Scientist: The target is a VOC domain-containing protein from a Paracoccaceae bacterium, possibly just one domain, and the binder is a nanobody.

Target sequence: MIPNLAFKFSYTMVHLFHRKKGGIWFMMDSVHHGEPGLDQKMEKLKRNAIQLGEANLATLLVLPKNEISCSNIVIGQISGKLTPKRARQYLDQISNESTKDSSHDWFFEDGMVHFAVIPSETMEKAIEFSEKYGFKPSLTVGIPQSKKYDRVAIFKVHSSNNINVSELKRSPSEFEMEAVKLPKSASRDSQIIY

Starting nanobody: QVQLQESGGGLVQAGGSLRLSCAASGRTSNIAFMGWFRQAPGKEREFVAAITILLGIKNYADSVKGRFTISRDNAKNTVYLQMNSLKPEDTAVYYCAADVVRSSGTLERYWGQGTQVTVSS

Structure prediction before any mutation:
Amino acid sequence: MIPNLAFKFSYTMVHLFHRKKGGIWFMMDSVHHGEPGLDQKMEKLKRNAIQLGEANLATLLVLPKNEISCSNIVIGQISGKLTPKRARQYLDQISNESTKDSSHDWFFEDGMVHFAVIPSETMEKAIEFSEKYGFKPSLTVGIPQSKKYDRVAIFKVHSSNNINVSELKRSPSEFEMEAVKLPKSASRDSQIIY
Amino acid sequence: QVQLQESGGGLVQAGGSLRLSCAASGRTSNIAFMGWFRQAPGKEREFVAAITILLGIKNYADSVKGRFTISRDNAKNTVYLQMNSLKPEDTAVYYCAADVVRSSGTLERYWGQGTQVTVSS
């Protein structure tokens, strides 16, 4: 089951969302990493989540779309099922580098293997942030902005939750997250000036 | 206030490597990202690389992609710039920068004093 709490990560912001089961996602708040009083704000958000009925604090992590690299390779028709090991070998071919520092998801369709890849550090740091404040990551995903990968990528299923990956809807529409009200501390990565 | 101290600059032959370090001190808990800029004689200061503290997301100027790597020591408020395959055009004073989140939610940039990198032919 997809959690009813979500952290949507950007470069320096985390956007916190809640939904009723089967409902639309609503923004609870946004936090800027480094903002003064962050620890107190996150503790309040945890209490609010518990009051909304999310006492287990199971949380969906949505990684930044700009960190997702997508690719594909034509392999033609195959006899039998494409295995995770074989898919990994194809990813290694097209990347020309070790994949030990990256996390990926893939699917096979119409003679083509499709990949979504993210640096493992990006995922690990999102998990660290969430766990630091007492939230329990259950599913870590990305929503690629690429025609090469037209569905949700699942980068990690956390073993503490009984999620059946084969039954998960992979439509991006299941992960549409919109603010119903403007958050009190709305800020954007547009403040980063290079 | 945040204070930044660069080290690791020097003279190196073309094709060589250097590693710059930048240690942050002071009110470091409010740093959102750190990075490197450089300024060659007669030119404006230009962006080189940055890393965000939240997710470790790295950005590079096109001129250094594939040759330079930014990294951070999780425990020490220190960022590094590994510079490989150096070219004479990389000659510049390299400045560390840190962007600090103010109570207003806006960013304020702090600069180090700079370290000279000279790449000879």

What is the site like?

Colleague: It spans helices, strands and loops, mixing hydrophobic and charged residues. All structures and outcomes here are computed predictions, untested by experiment. Numbering runs sequentially along each chain, not by an antibody scheme.

Scientist: With the starting nanobody as the template, what comes of editing Ile31 to Met, Leu54 to Arg and Gly56 to Ser?

Colleague: That design is far inferior by the score, with no reliable placement. In the template, Leu54 of CDR2 nestles among target Phe9, Thr12, Met13, Val14, His33 and Phe129. This largely hydrophobic pocket probably resists a charge, though the edits aren't separated.

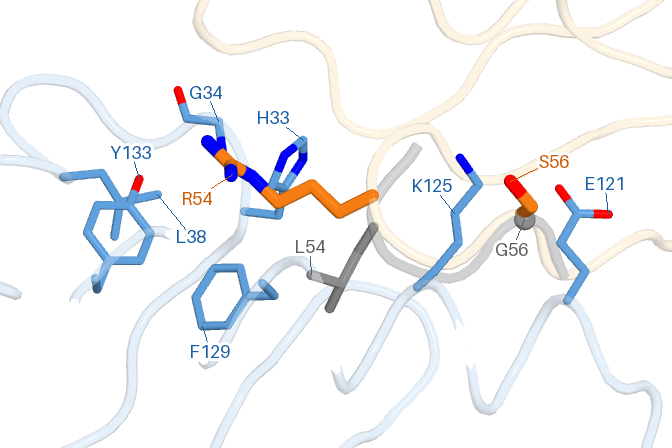
Leu54 to Arg and Gly56 to Ser overlaid on the template's pose, with old side chains gray, new ones orange, and target residues, including His33 and Phe129, blue. The close-ups each come from a single predicted structure, whose polar contacts are dashed; a bond that most other predictions lack is treated as absent in the text.

Scientist: What about Ser29 to Glu, Leu55 to Met and Val101 to Ile?

Colleague: By the score it is much inferior, and its docking is uncertain. Binder Leu55 normally sits against target Phe9, Pro64, Thr122, Lys125 and Ala126. Methionine is hydrophobic too, but may fit less snugly.

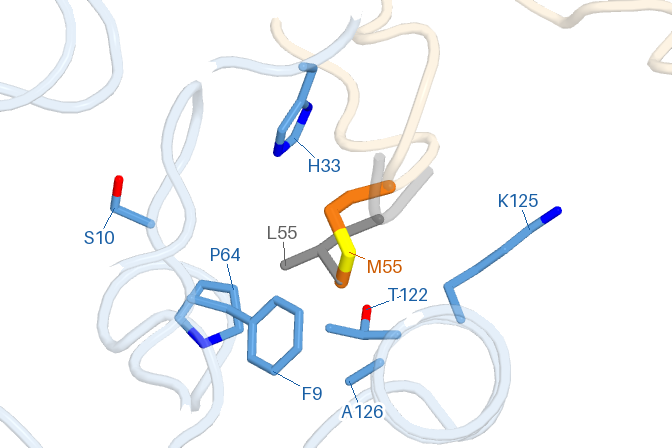
Leu55 to Met, with target Phe9, Pro64 and Lys125.

Scientist: And Asn30 to Tyr, Gly56 to Arg and Asn59 to Ser?

Colleague: Inferior by the score. Binder position 30 trades a hydrogen bond to the target's Gly34 backbone for packing on its Pro36. The new arginine forms a salt bridge with target Glu121, but repulsion from the adjacent target Lys125 may offset that.

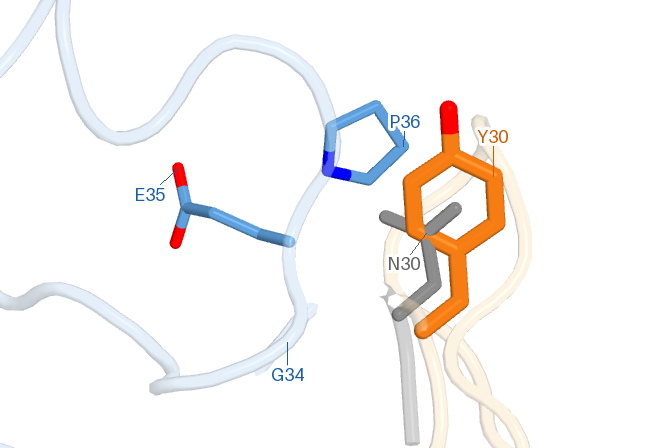
Asn30 to Tyr, with target Gly34, Glu35 and Pro36.

Scientist: How do Ala32 to Val, Ile53 to Trp and Gly105 to Leu fare?

Colleague: The score rates this design inferior. The valine gains packing on target His32 and the tryptophan keeps target His33, but binder Thr52 loses its hydrogen bond to the target's Tyr11 backbone. Added bulk may shift CDR2.

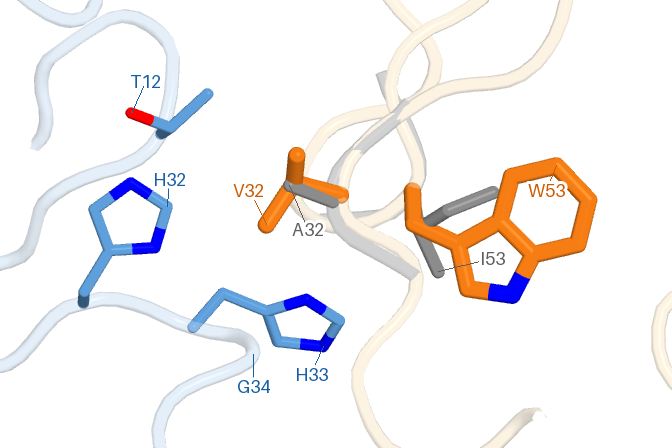
Ala32 to Val and Ile53 to Trp, with target His32 and His33.

Scientist: Take Ile31 to Asp, Leu54 to Thr and Asn59 to Tyr.

Colleague: Far inferior by the score, without a dependable pose. Smaller, polar threonine probably underfills the leucine's pocket, while the other replaced residues only graze the target in the template.

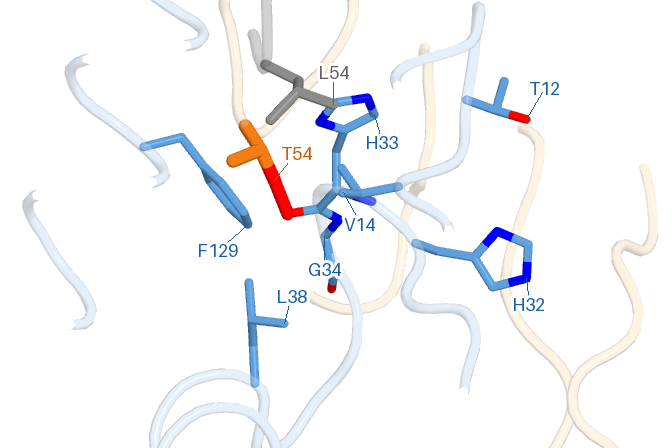
Leu54 to Thr, with target Val14, His33 and Phe129.

Scientist: What of Ile53 to Gly with Ile57 to Val?

Colleague: The pair is greatly inferior by the score, and no convincing complex emerges. The template's Ile53 rests on target His33, and its Ile57 on target Tyr11 and Glu67. Trimming both plausibly removes packing and loosens the loop.

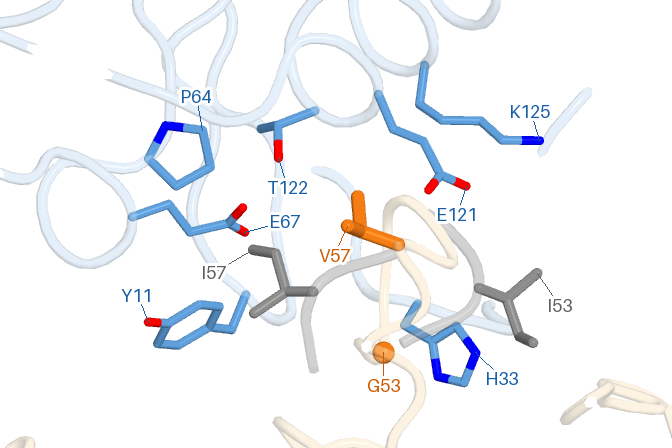
Ile53 to Gly and Ile57 to Val, with target Tyr11, His33 and Glu67.

Scientist: And Thr52 to Ser with Ile57 to Thr?

Colleague: Again far inferior by the score, with placement unresolved. Besides its hydrogen bond, binder Thr52 packs against target Tyr11 and Thr12. Serine keeps the hydroxyl, but both edits remove nonpolar surface that this target loop probably needs.

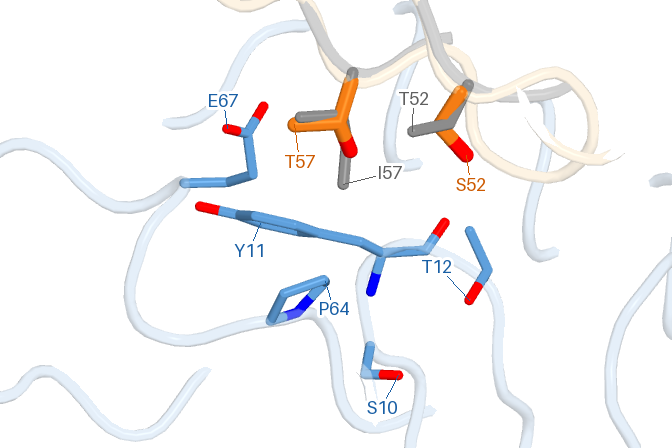
Thr52 to Ser and Ile57 to Thr overlaid on the template's pose, with target Tyr11, Thr12 and Glu67.

Scientist: Consider Leu55 to Phe, Ser103 to Leu and Leu107 to Asn.

Colleague: This design is much inferior by the score and has no trustworthy pose. A rigid ring may crowd the leucine's niche beside target Phe9 and Pro64, although the CDR3 edits could contribute.

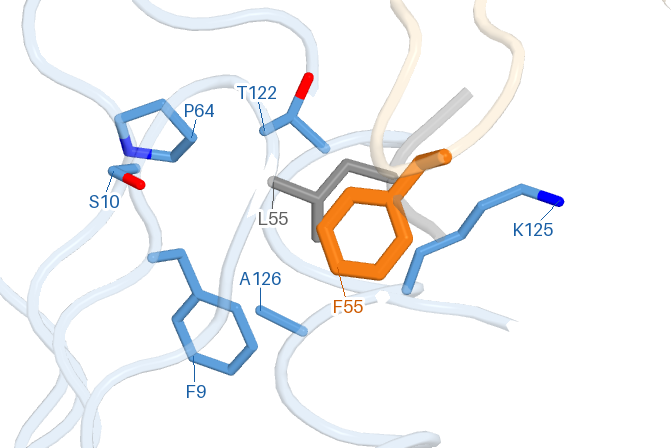
Leu55 to Phe, with target Phe9, Pro64 and Ala126.

Scientist: What happens with Leu54 to Trp, Asn59 to Val and Leu107 to Tyr?

Colleague: By the score, a far inferior design, with uncertain docking. Tryptophan may be too large for the pocket around target Val14 and Phe129, despite being hydrophobic.

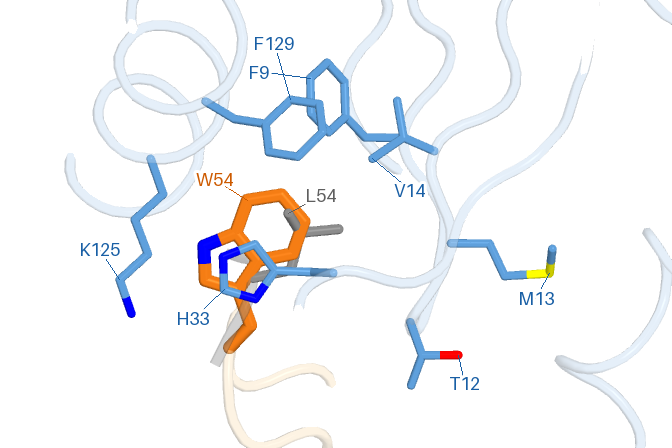
Leu54 to Trp, with target Phe9, Val14 and Phe129.

Scientist: How about Ile57 to Lys, Val101 to Asn and Arg109 to Met?

Colleague: It is greatly inferior by the score and cannot be placed reliably. The template's Val101 lies against target His32, Gly34 and Glu35, and its Arg109 hydrogen-bonds to the target's Ile193 backbone. Methionine's side chain cannot donate that bond, and the polar replacements probably disturb packing.

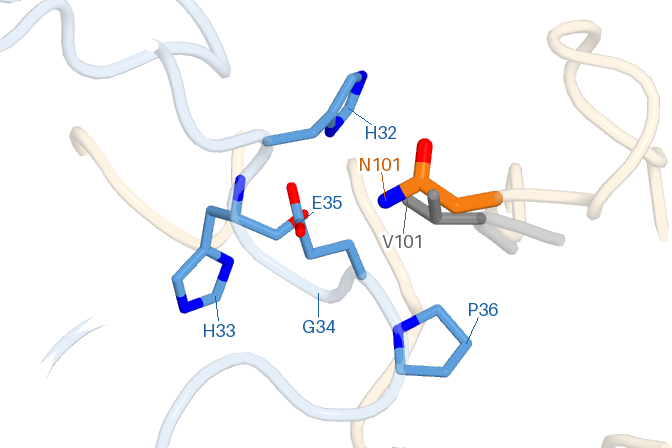
Val101 to Asn overlaid on the template's pose, with target His32, Gly34 and Glu35.

Scientist: And Lys58 to Arg with Leu107 to Thr?

Colleague: About level by the score, so the template stays. The arginine forms a salt bridge with target Glu121, the threonine skims target His32 as leucine does, and the binder's Gly105 backbone hydrogen-bonds to target Arg188. The contacts don't explain why these gains bring no advantage.

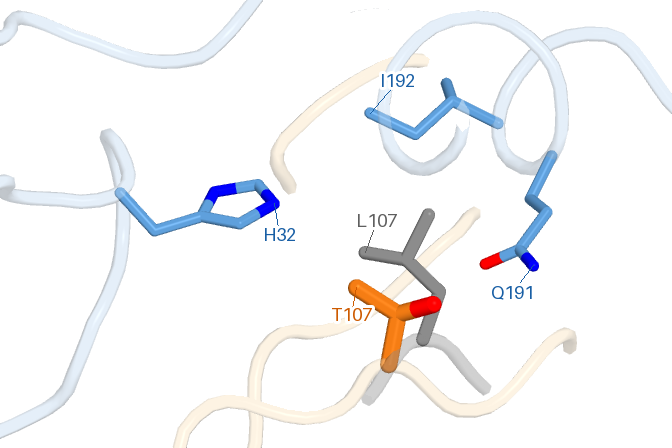
Leu107 to Thr, with target His32, Gln191 and Ile192.

Scientist: What do Ser29 to Asp, Phe33 to Val and Thr106 to Ser give?

Colleague: A design superior by the score, which becomes the template. The valine retains packing on target Ile192, while the other new residues make only glancing contact. Binder Phe47 and Asn59 gain packing on target Ile193, and binder Arg109 hydrogen-bonds to the target's Ile192 backbone. The smaller valine may let the target's tail settle closer, but no edit is isolated.

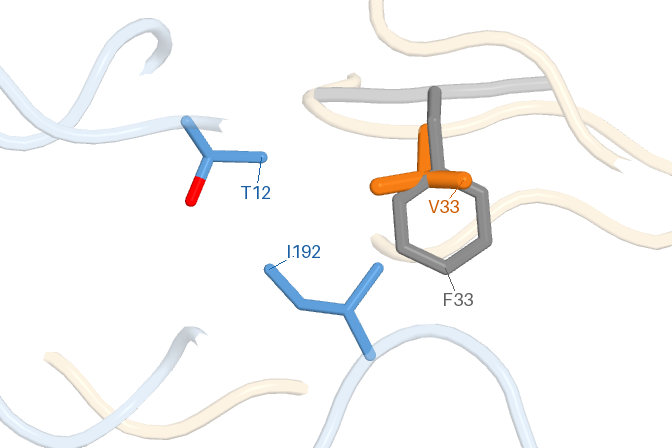
Phe33 to Val, with target Thr12 and Ile192.

Scientist: From there, Asn30 to Thr and Leu55 to Asn?

Colleague: Far inferior by the score, with no credible pose. Asparagine puts a polar amide in the leucine's mostly nonpolar niche, and threonine may not reach the target's Gly34 backbone.

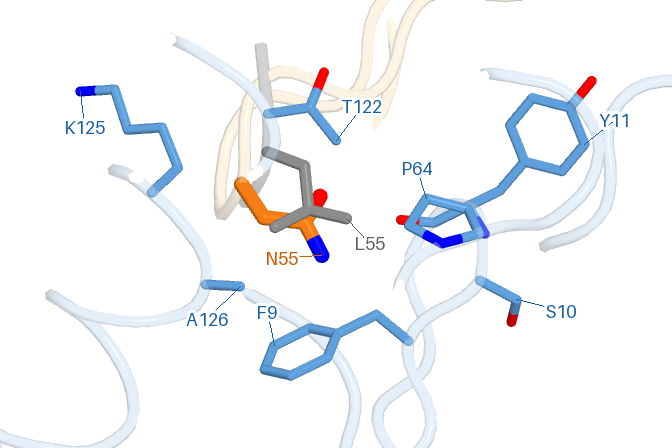
Leu55 to Asn, with target Phe9, Pro64 and Thr122.

Scientist: What about Ile53 to Arg and Val101 to Ile?

Colleague: That one is inferior by the score. The arginine still meets target His33, but target Gly34 loses both its packing with binder position 101 and its hydrogen bond with binder Asn30. The larger residues may displace that loop.

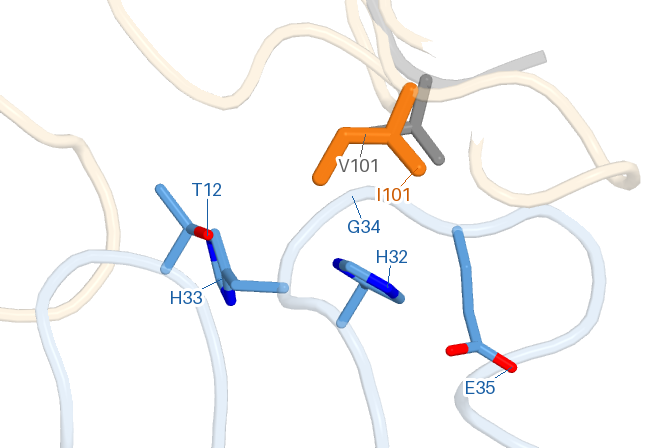
Val101 to Ile, with target His32, Gly34 and Glu35.

Scientist: And Gly56 to Trp with Leu107 to Gln?

Colleague: By the score this is superior, and both edits join the template. Where glycine only brushes target Glu121 and Lys125, tryptophan packs against them, probably along their aliphatic stems. Glutamine exchanges leucine's current packing on target Gln191 and Ile192 for a hydrogen bond to target His32. Binder Lys58 also gains a salt bridge to target Glu121. Either edit could be responsible.

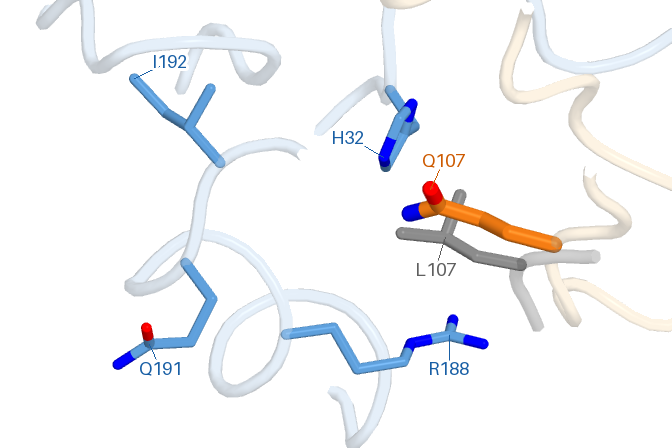
Leu107 to Gln, with target His32, Gln191 and Ile192.

Scientist: How do Gly35 to Ser, Ala97 to Glu and Arg109 to Trp compare?

Colleague: They make a much inferior design by the score. None of the new residues holds a target contact. Binder Phe47, Thr52 and Gly105 lose their interactions with target Tyr194, Thr12 and Arg188, respectively, suggesting an indirect disturbance of the nanobody's shape.

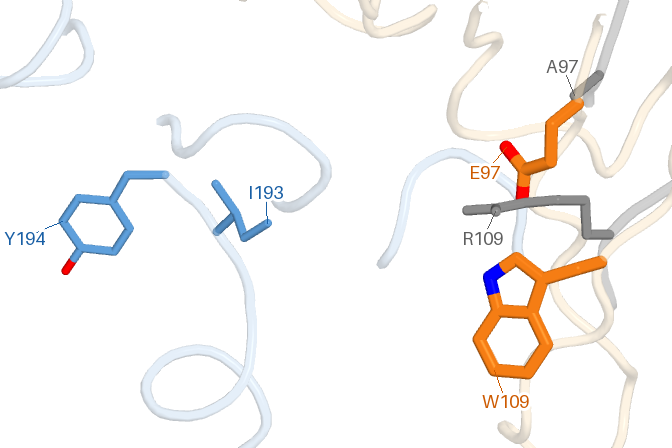
Ala97 to Glu and Arg109 to Trp, with target Ile193 and Tyr194.

Scientist: Take Arg102 to His, Gly105 to Phe and Arg109 to Gly.

Colleague: Inferior by the score. No replacement engages the target steadily, and the backbone bond to target Arg188 disappears. Binder Asn30, Phe47 and Thr52 also lose contacts, so a reshaped CDR3 may shift the wider interface.

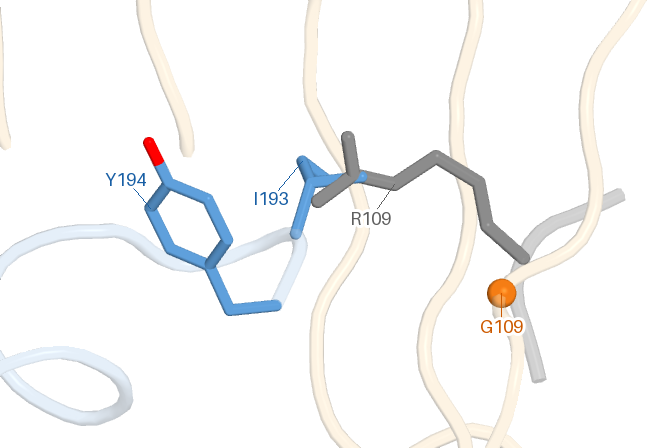
Arg109 to Gly, with target Ile193 and Tyr194.

Scientist: What of Leu54 to Ser and Asn59 to Ile?

Colleague: The score puts it as far inferior. Of the leucine's pocket partners, serine keeps only target His33, and binder Leu55 loses target Thr122. Binder Ile59 and Ile57 gain packing on target Tyr11 and Pro64, respectively, apparently too little to repay the emptied pocket.

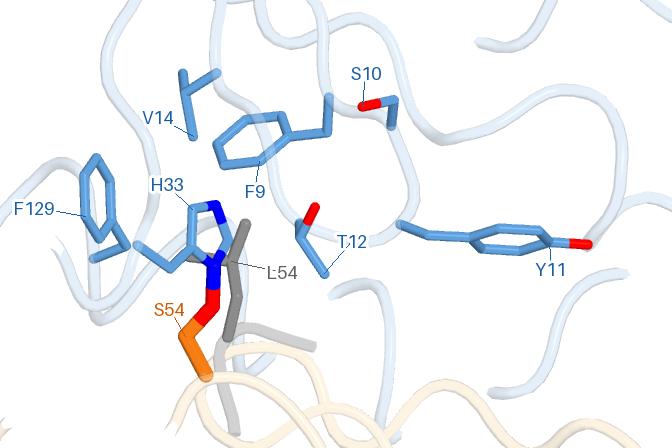
Leu54 to Ser, with target Phe9, His33 and Phe129.

Scientist: Which design is best overall?

Colleague: The one carrying Ser29 to Asp, Phe33 to Val, Gly56 to Trp, Thr106 to Ser and Leu107 to Gln. It is superior to the start by the score, with a confidently predicted interface.

Its sequence: QVQLQESGGGLVQAGGSLRLSCAASGRTDNIAVMGWFRQAPGKEREFVAAITILLWIKNYADSVKGRFTISRDNAKNTVYLQMNSLKPEDTAVYYCAADVVRSSGSQERYWGQGTQVTVSS

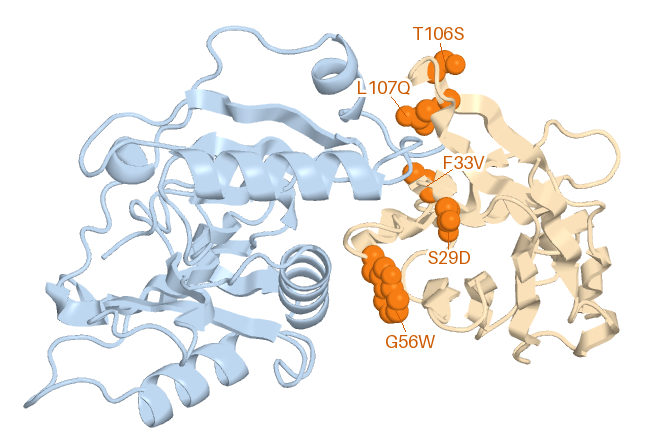
The whole final complex, target pale blue and binder pale orange, with side chains that differ from the start as orange spheres.

Scientist: So what does this target want from a binder?

Colleague: The predictions favor a closely fitted hydrophobic CDR2, with leucines at 54 and 55 in the pockets around target Phe9, flanked by binder Thr52, Ile53 and Ile57. Around that core, they favor binder Asn30 and Val101 at target Gly34, framework Phe37 and Phe47 on target Tyr194, and binder Gly105 offering its backbone to target Arg188. They also favor the binder's smaller Val33, and its aromatic Trp56 paired with hydrogen-bonding Gln107, though these come in combined edits.

With the same caution, they argue against charge, polarity or altered shape at binder positions 54 and 55, trimming the flanking side chains, and adding bulk at 35, 97 or 105. An extra salt bridge at the rim does not guarantee an advantage.